The target was a DUF1871 domain-containing protein from Planctomycetia.

Target sequence: MADLYEVVREAVHTKWDPIGIGESALELGEYDSYVSGLCNLLRSNPSEVEVFGYLWIVETDSLGLMGNRQATEQFAKWLRELVST

Starting nanobody, numbered sequentially along the chain: QVQLVESGGGLVQPGGSLRLSCAASRSLDSALMEGWYRQAPGKERESVASHLKGLETDYADSVKGRFTISRDNAKNTVYLQMNSLKPEDTAVYYCTTLLRFPYEMSWGQGTQVTVSS

Structure prediction before any mutation:
């Protein structure tokens, strides 16, 4: 993976997108402020629970959403698998 | 910007106990996560214990029942109580926190724990 930041940035906007912005999410960069911290966590060999927790805090605290636990858990699993290979 | 300083590491015999402390340079009232990681020589760093606000505490399978994370907000300190220590617990232990603003994880410098006869 040559550039973790770019892969994670794209995935957060296109695979996760908890607000549901759709195609404009990546262009708007809605979630950009969380990508660097998420990458630093992913590089630290985190548990899946820790990845989920970061995303859950962004979703429910920063973005003020009720949260979709199942979708966020699935995305956390995908992210952890991304950096494990 | 929080600075974390671990202490309490050392040499202990198998079956012994240690309590690690992680002092924070500012209030942990806004902390969303605290956790402990460890790294043994020649191994990848691994999560040992983590607590996220509003969720149950998570422990690595290898330490469940032996280790307990806790926090004393009055002292701005996170603790890791380690009981029934084994040689395989030998590692440098790091604490981490996530503060609400600016959603940045902070890490300490680490404290060495050595479990040996």
């Amino acid at each position: 993976m040559a550039d973790l930041y770019e892969v994670v940035r794209e995935a957060v906007h296109t695979k996760w997108d908890p607000i549901g912005i759709g195609e404009s999410a990546l262009e708007l960069g809605e979630y950009d402020s969380y990508v660097s911290g998420l990458c630093n966590l992913l590089r630290s060999n985190p548990s899946e629970v820790e990845v989920f927790g970061y995303l859950w805090i962004v979703e429910t605290d920063s973005l003020g959403l009720m949260g979709n636990r199942q979708a966020t858990e699935q995305f956390a699993k995908w992210l952890r698998e991304l950096v494990s290979t | 910007q929080v600075q974390l300083v671990e202490s309490g590491g050392g040499l202990v015999q198998p079956g012994g106990s240690l309590r690690l402390s992680c002092a924070a340079s500012r209030s942990l009232d806004s902390a969303l996560m605290e956790g402990w990681y460890r790294q043994a020589p020649g191994k990848e760093r691994e999560s040992v214990a983590s607590h996220l606000k509003g969720l149950e505490t998570d422990y690595a399978d290898s330490v469940k029942g032996r280790f307990t994370i806790s926090r004393d907000n009055a002292k701005n300190t996170v603790y890791l109580q380690m009981n029934s220590l084994k040689p395989e617990d030998t590692a440098v232990y790091y604490c981490t926190t996530l503060l609400r603003f600016p959603y940045e994880m902070s890490w300490g410098q680490g404290t060495q724990v050595t479990v040996s006869s």

All structures and binding effects described here were predicted by computation, not measured in a laboratory.

## Candidate 1

S50T+L52D+Y103H came out behind the starting nanobody in the prediction. Neither molecule had a reliable placement on the target, so contacts could not explain the difference. The starting sequence remained the current lead.

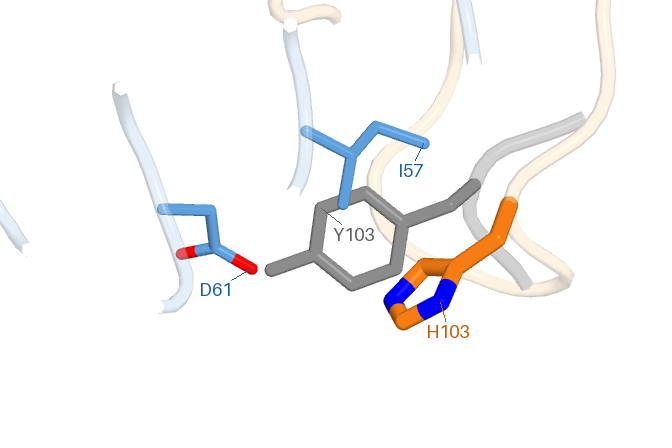
Y103H near target Ile57 and Asp61, with the old binder laid onto the new pose, the old side chain gray, the new one orange and target residues blue. The close-ups each come from a single predicted structure, whose polar contacts are dashed; the text goes by what most predictions agree on, which may be fewer bonds.

## Candidate 2

L52I+L98M scored above the starting nanobody and became the current lead. A credible binding mode appeared, with binder Ile52 in CDR2 against target Phe52, Gly53 and Ile57, and binder Met98 in CDR3 against target Tyr54 and Ile57. Both nonpolar side chains plausibly suited this hydrophobic helical face, though their contributions could not be separated.

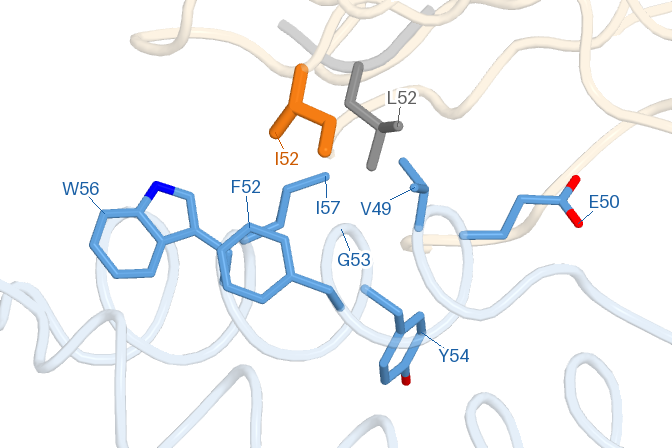
L52I beside target Phe52, Gly53 and Ile57.

## Candidate 3

S50Y+I52F+M98N fell far behind the current lead and was discarded. No dependable pose remained. The added CDR2 rings may have crowded the helix around target Val49 and Gly53, while polar Asn98 may have replaced the binder's methionine poorly against target Tyr54 and Ile57.

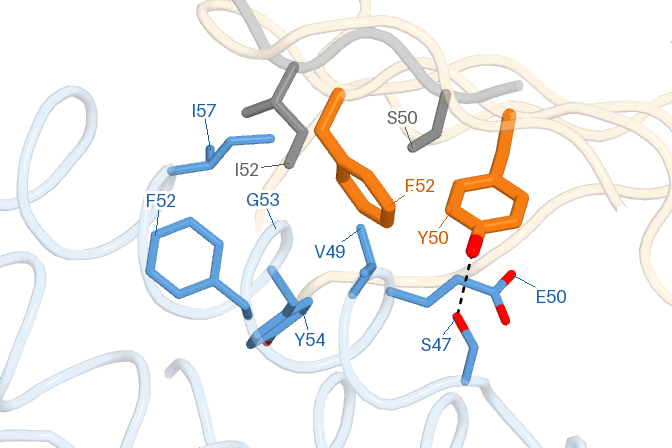
I52F and S50Y near target Val49, Glu50, Phe52 and Gly53.

## Candidate 4

R100Y scored about level with the current lead and was not kept. In CDR3, a salt bridge to target Asp61 gave way to a hydrogen bond with target Ser62. Binder Tyr103 gained contacts with target Tyr34, Tyr54 and Ser62, while binder Arg45, Ile52 and Met98 each lost some hold. The changes apparently cancelled.

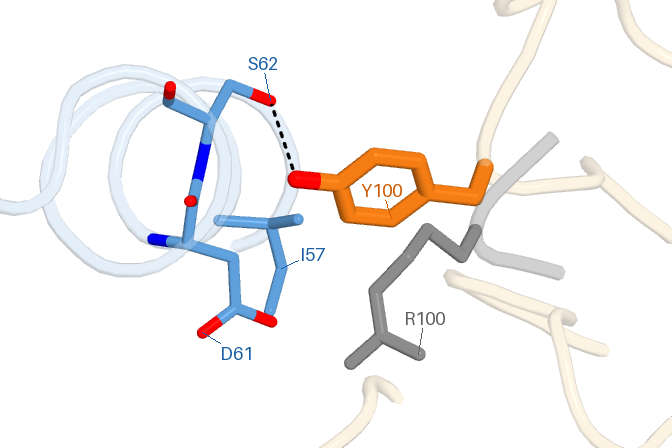
R100Y with target Ile57, Asp61 and Ser62.

## Candidate 5

With D58Y, the nanobody came out ahead in the prediction, giving a new lead. The CDR2 aspartate had only grazed target Val49, whereas tyrosine lay against both Ser47 and Val49 of the target. A broad ring probably covered this spot better than a short, charged side chain.

The pose also shifted. Binder Met33 reached target Tyr54 and binder Ser47 hydrogen-bonded to target Glu50, although binder Ile52 left target Phe52 and binder Met98 left target Ile57.

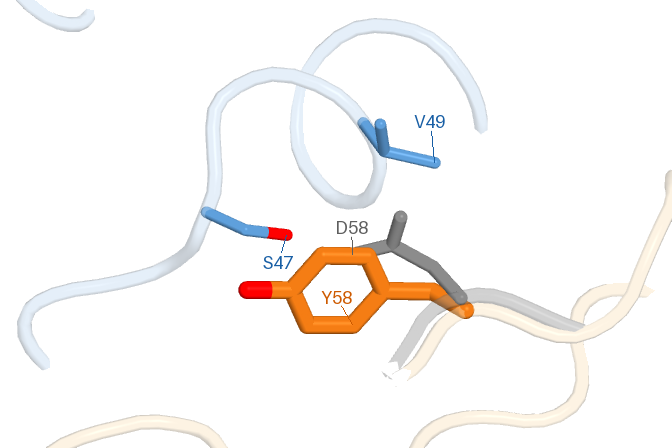
D58Y beside target Ser47 and Val49, with the old binder laid onto the new pose.

## Candidate 6

I52R+Y103R scored far below the current lead and was dropped. Binder Ile52 had rested on target Val49, Glu50 and Gly53, while binder Tyr103 had met target Tyr34 and hydrogen-bonded to target Ser62. With long, charged arginines in both places, no convincing pose emerged, perhaps because the close packing was disrupted.

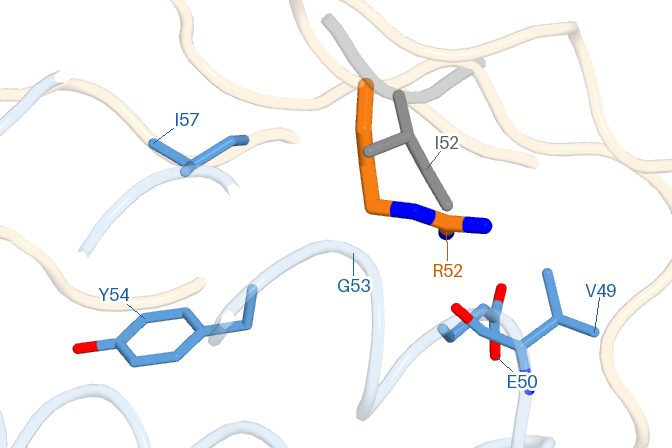
I52R near target Val49, Glu50 and Gly53.

## Candidate 7

The CDR3 combination F101P+Y103S+E104G came out behind, leaving the lead unchanged. Binder Ser103 lost the tyrosine's contacts with target Tyr34 and Ser62, Gly104 made no lasting contact, and Pro101 only brushed the surface. In the shifted pose, binder Arg45 gained a salt bridge to target Glu50, but binder Tyr37 lost its hydrogen bond there and binder Met33 left target Tyr54. The losses seemed to outweigh the gains.

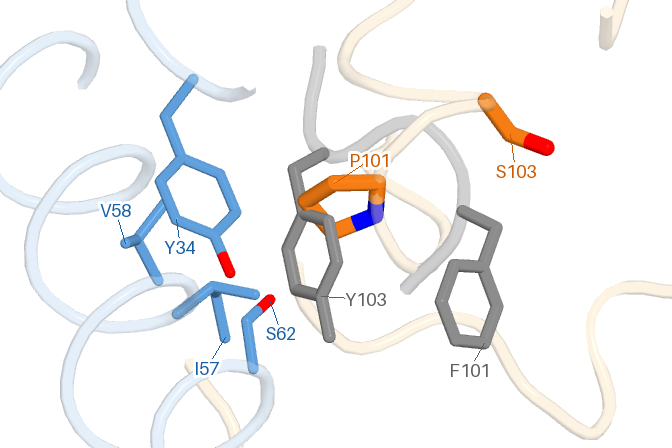
Y103S and F101P near target Tyr34, Ile57, Val58 and Ser62, with the old binder laid onto the new pose.

## Candidate 8

K53R+P102R+Y103S scored above the current lead and replaced it. In CDR2, Arg53 kept the lysine's salt bridge to target Asp61 and also leaned on target Ile57. In CDR3, Arg102 reached target Ser33, and the backbone of Ser103 hydrogen-bonded to target Asn40.

Binder Phe101, previously without steady contact, now nestled among target Tyr34, Tyr54, Ile57 and Val58. Removing a proline and a bulky tyrosine may have let the loop settle differently, even though binder Arg100 lost its salt bridge to target Asp61.

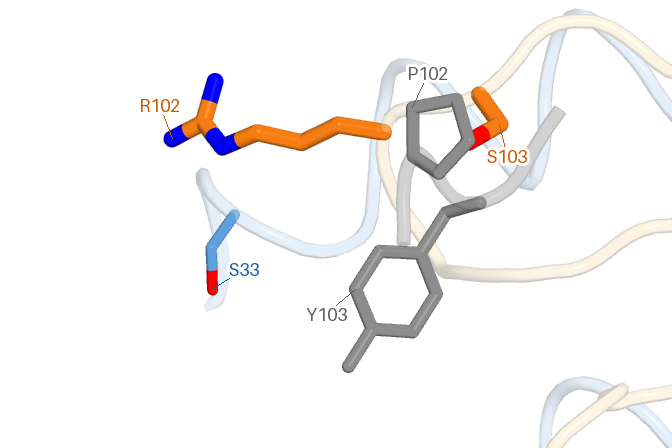
Y103S and P102R with target Ser33, the old binder laid onto the new pose.

## Candidate 9

L32I+M33I+F101P came out behind in the prediction and was set aside. In CDR1, Ile32 retained target Ile57 and Ile33 retained target Leu41, but both lost target Tyr54. Binder Pro101 kept none of the phenylalanine's packing or backbone hydrogen bonds. Reduced coverage of target Tyr54 was a plausible cost.

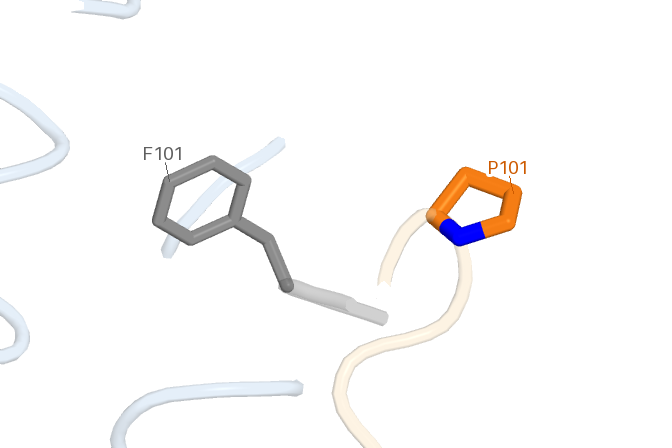
F101P with the old binder laid onto the new pose and no target residue close enough to be drawn.

## Candidate 10

On its own, M33I scored below the current lead and was not adopted. The binder's methionine had spanned target Leu41 and Tyr54, but the shorter, branched isoleucine touched only Leu41. In this setting, the extra reach appeared useful.

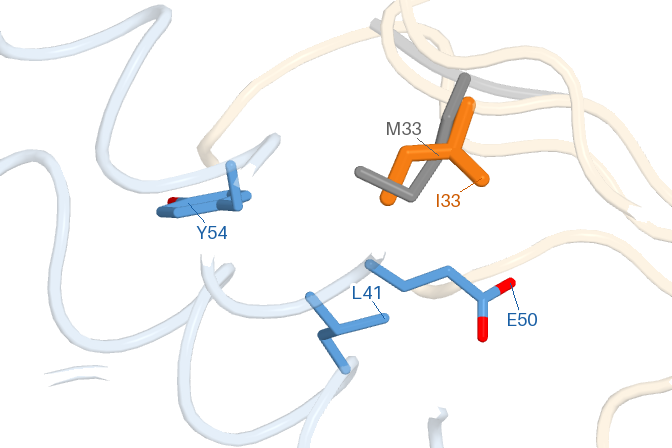
M33I with target Leu41, Glu50 and Tyr54.

## Candidate 11

D29S+M33I+F101P roughly tied with the current lead, which stayed in place. Binder position 29 made no steady contact before or after, and binder Ile33 exchanged target Tyr54 for Glu50. Binder Pro101 lost the phenylalanine's backbone hydrogen bonds but this time preserved its packing against target Tyr34, Tyr54, Ile57 and Val58. Proline could apparently fill this site, depending on the surrounding sequence.

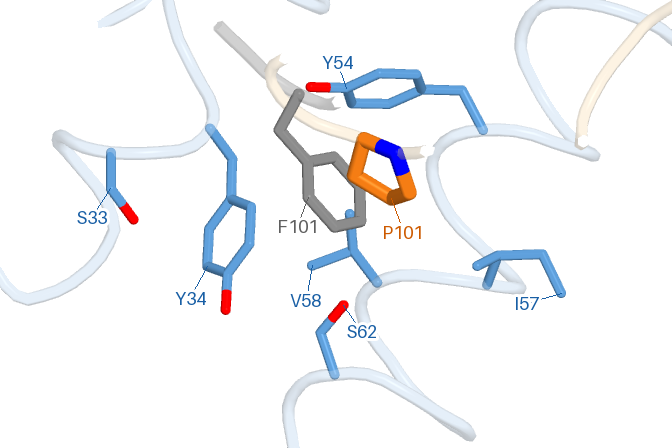
F101P among target Tyr34, Tyr54, Ile57 and Val58.

## Candidate 12

L32I+F101P+E104G came out ahead and became the current lead. Binder Ile32 kept target Ile57 but lost Tyr54. Binder Pro101 sat against target Tyr34, Tyr54 and Val58, retaining a backbone hydrogen bond to Tyr54, and binder Gly104 skimmed target Asn40 as the glutamate had.

Nearby, binder Arg102 gained target Tyr34 and the backbone of binder Met105 bonded to target Asn40, although binder Met33 and Met98 left target Leu41. Rigid proline and flexible glycine may together have favored a better-fitting loop, but the contacts did not clearly account for the gain.

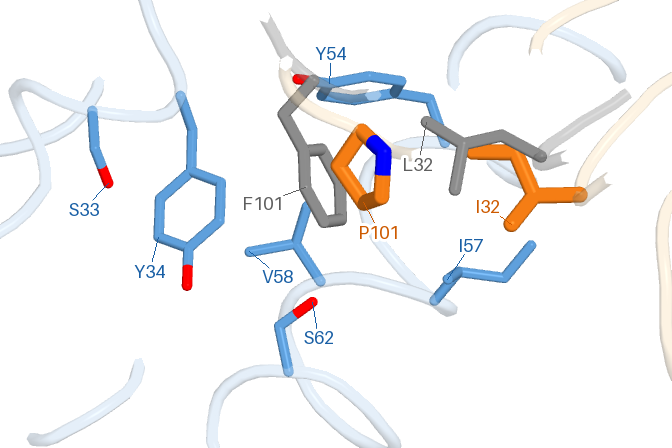
F101P and L32I with target Tyr34, Tyr54, Ile57 and Val58.

## Candidate 13

M33I+E34L+E56P scored above the current lead and was carried forward. Binder Ile33 lay against target Leu41 and Glu50, where methionine had met Glu50, Gly53 and Tyr54, and binder Arg53 regained target Ile57. Binder positions 34 and 56 made no steady contact in either design.

Since M33I alone had been unfavorable in an earlier lead, the benefit may have been indirect. Removing two glutamates could have eased repulsion from the acidic target or altered the binder's loops.

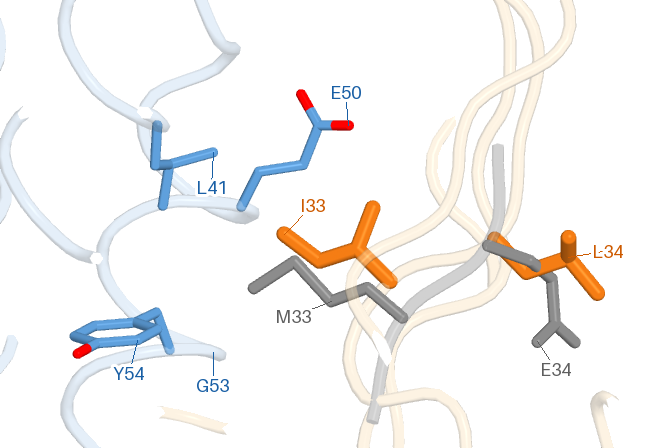
M33I and E34L near target Leu41, Glu50, Gly53 and Tyr54.

## Candidate 14

The prediction put I33F+I52L+R102S behind the current lead, so it was dropped. Binder Leu52 preserved the contacts with target Val49 and Glu50, but binder Phe33 lost target Leu41. Binder Ser102 merely grazed target Ser33, giving up the arginine's packing and hydrogen bonds with target Ser33 and Tyr34. The losses at binder positions 33 and 102 seemed the likelier causes.

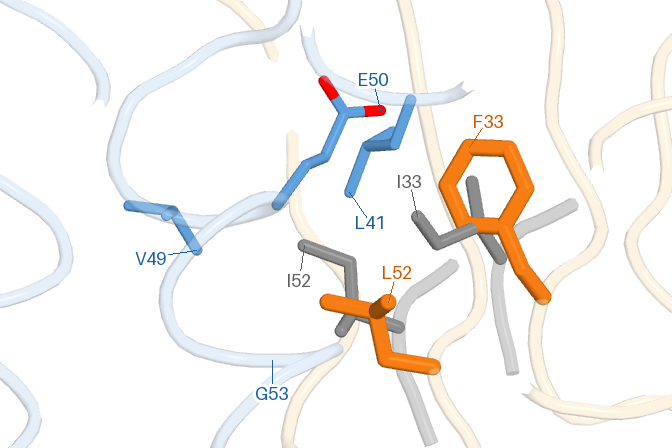
I52L and I33F near target Leu41, Val49, Glu50 and Gly53.

## Candidate 15

I52R+Y58D+M98D scored far below the current lead and was rejected. The nanobody no longer had a reliable placement. Charges had replaced the side chains covering target Ser47, Val49, Glu50 and Tyr54, and burying them would probably have been costly.

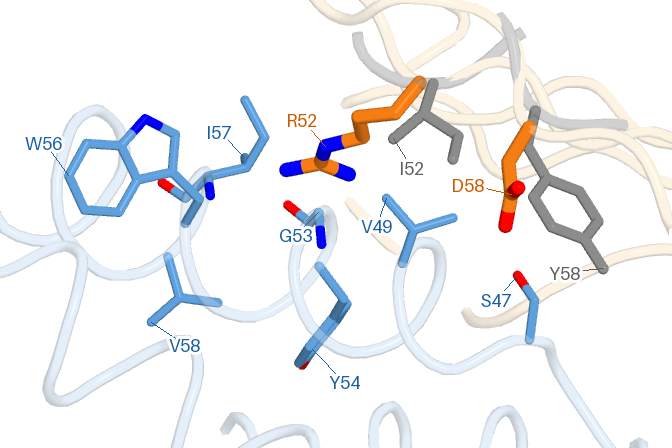
I52R and Y58D near target Ser47, Val49 and Gly53, with the variant laid onto the earlier design's pose.

## Candidate 16

P101W came out behind, and proline was retained. Tryptophan kept the contacts with target Tyr34 and Tyr54 and added target Ser62. However, binder Ile33 lost target Glu50, binder Arg53 lost target Ile57, and binder Arg102 no longer pressed against target Ser33. The large ring may have gained locally while unsettling the wider interface.

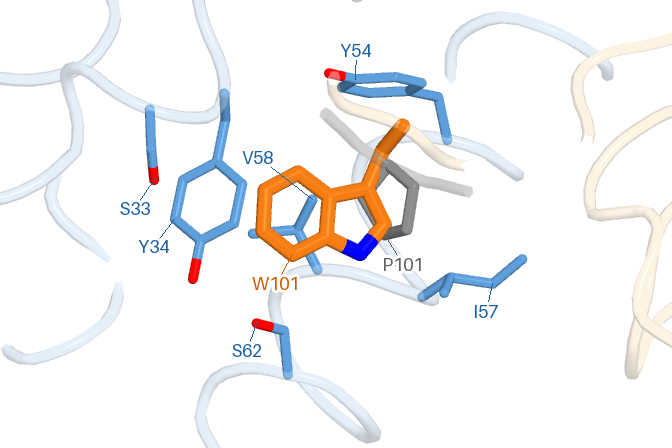
P101W among target Tyr34, Tyr54 and Ser62.

## Candidate 17

S50W+Y58S+G104D landed far below the current lead and was discarded. No credible pose survived. Tryptophan replaced the small binder serine that had hydrogen-bonded to target Glu50, and Y58S removed the ring over target Ser47 and Val49. Crowding, lost packing or the new charge near target Asn40 could each have contributed.

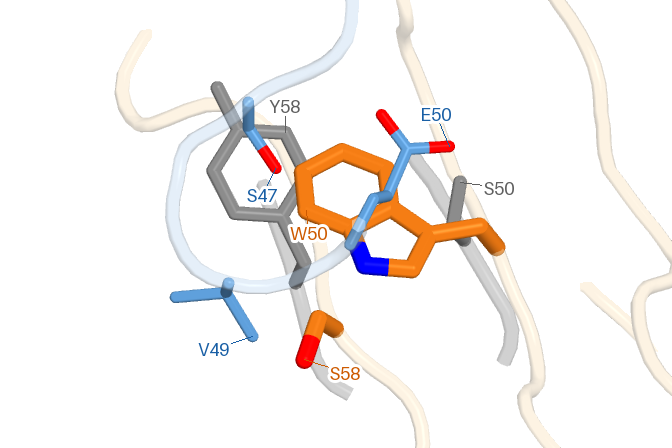
S50W and Y58S near target Ser47, Val49 and Glu50.

## Candidate 18

I52W+Y58L+M105N came out far behind and was not kept. Again the binding mode was unresolved. Both binder side chains against target Val49 had changed shape, and polar asparagine had replaced the binder methionine against target Leu41. The CDR2 replacements were still hydrophobic, suggesting that shape might matter as well as polarity.

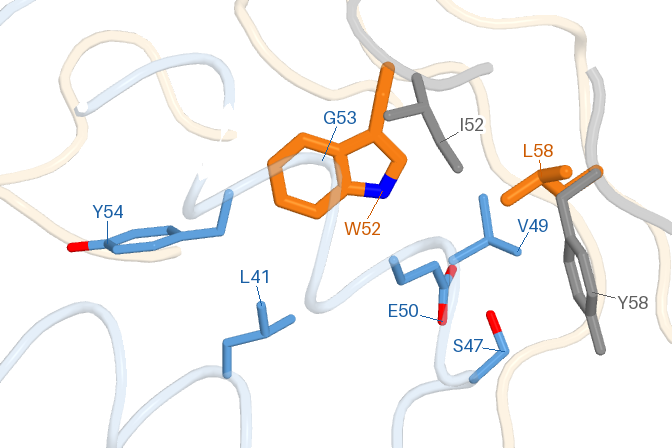
I52W and Y58L near target Ser47, Val49, Glu50 and Gly53.

## Candidate 19

R53Y+R102T+M105Q scored far below the current lead, which was retained. Binder Tyr53 still met target Ile57 but lost the salt bridge to Asp61. Binder Thr102 touched target Ser33 and Tyr34 without hydrogen-bonding to them. Binder Gln105 kept the backbone bond to target Asn40 but left Leu41. Much of the packing survived, so the missing polar interactions and nonpolar contact together probably explained the drop.

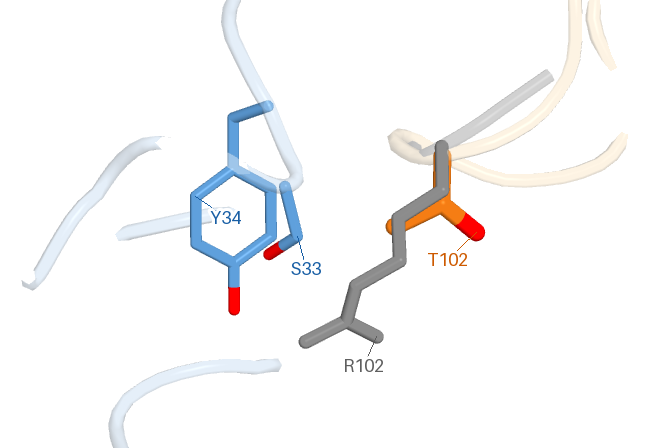
R102T beside target Ser33 and Tyr34.

## What the predictions favored

Candidate 13 was the best design overall, scoring far above the starting nanobody with a confidently predicted interface. It carried L32I+M33I+E34L+L52I+K53R+E56P+D58Y+L98M+F101P+P102R+Y103S+E104G.

Final sequence: QVQLVESGGGLVQPGGSLRLSCAASRSLDSAIILGWYRQAPGKERESVASHIRGLPTYYADSVKGRFTISRDNAKNTVYLQMNSLKPEDTAVYYCTTMLRPRSGMSWGQGTQVTVSS

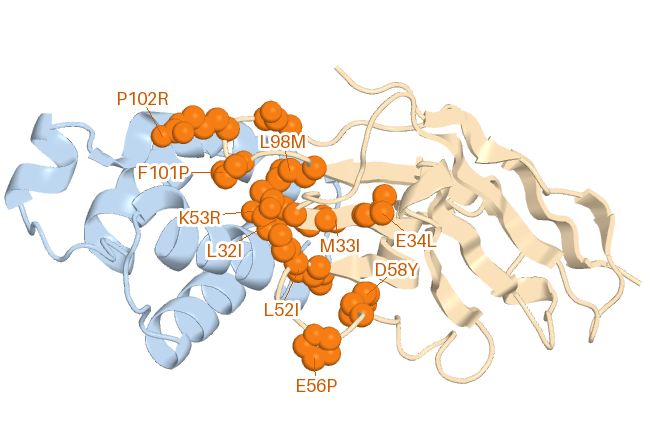
The whole final complex, with the target pale blue, the binder pale orange and side chains differing from the start shown as orange spheres.

The predictions favored nonpolar coverage of the target's helices. Binder Tyr58, the only replacement that improved a lead by itself, covered target Ser47 and Val49, with aliphatic binder Ile52 alongside. Binder Met98 and Pro101 met target Tyr54, binder Ile32 met target Ile57, and binder Ile33 and Met105 met target Leu41. The preferred side chains at binder positions 33 and 101 depended on the rest of the sequence.

Polar partners complemented this packing. Binder Arg53 paired with target Asp61, and binder Arg102 hydrogen-bonded to target Ser33 and Tyr34. Target Glu50 took hydrogen bonds from the hydroxyl-bearing binder residues Ser50, Tyr37 and Ser47, the latter two in the framework.

The predictions disfavored tryptophan at binder position 101. They also disfavored combinations that put large rings at 50 or 52, charges at 52, or polar residues at 98 or 105, or that removed the binder's Tyr58, Arg53 or Arg102, although those effects were never isolated.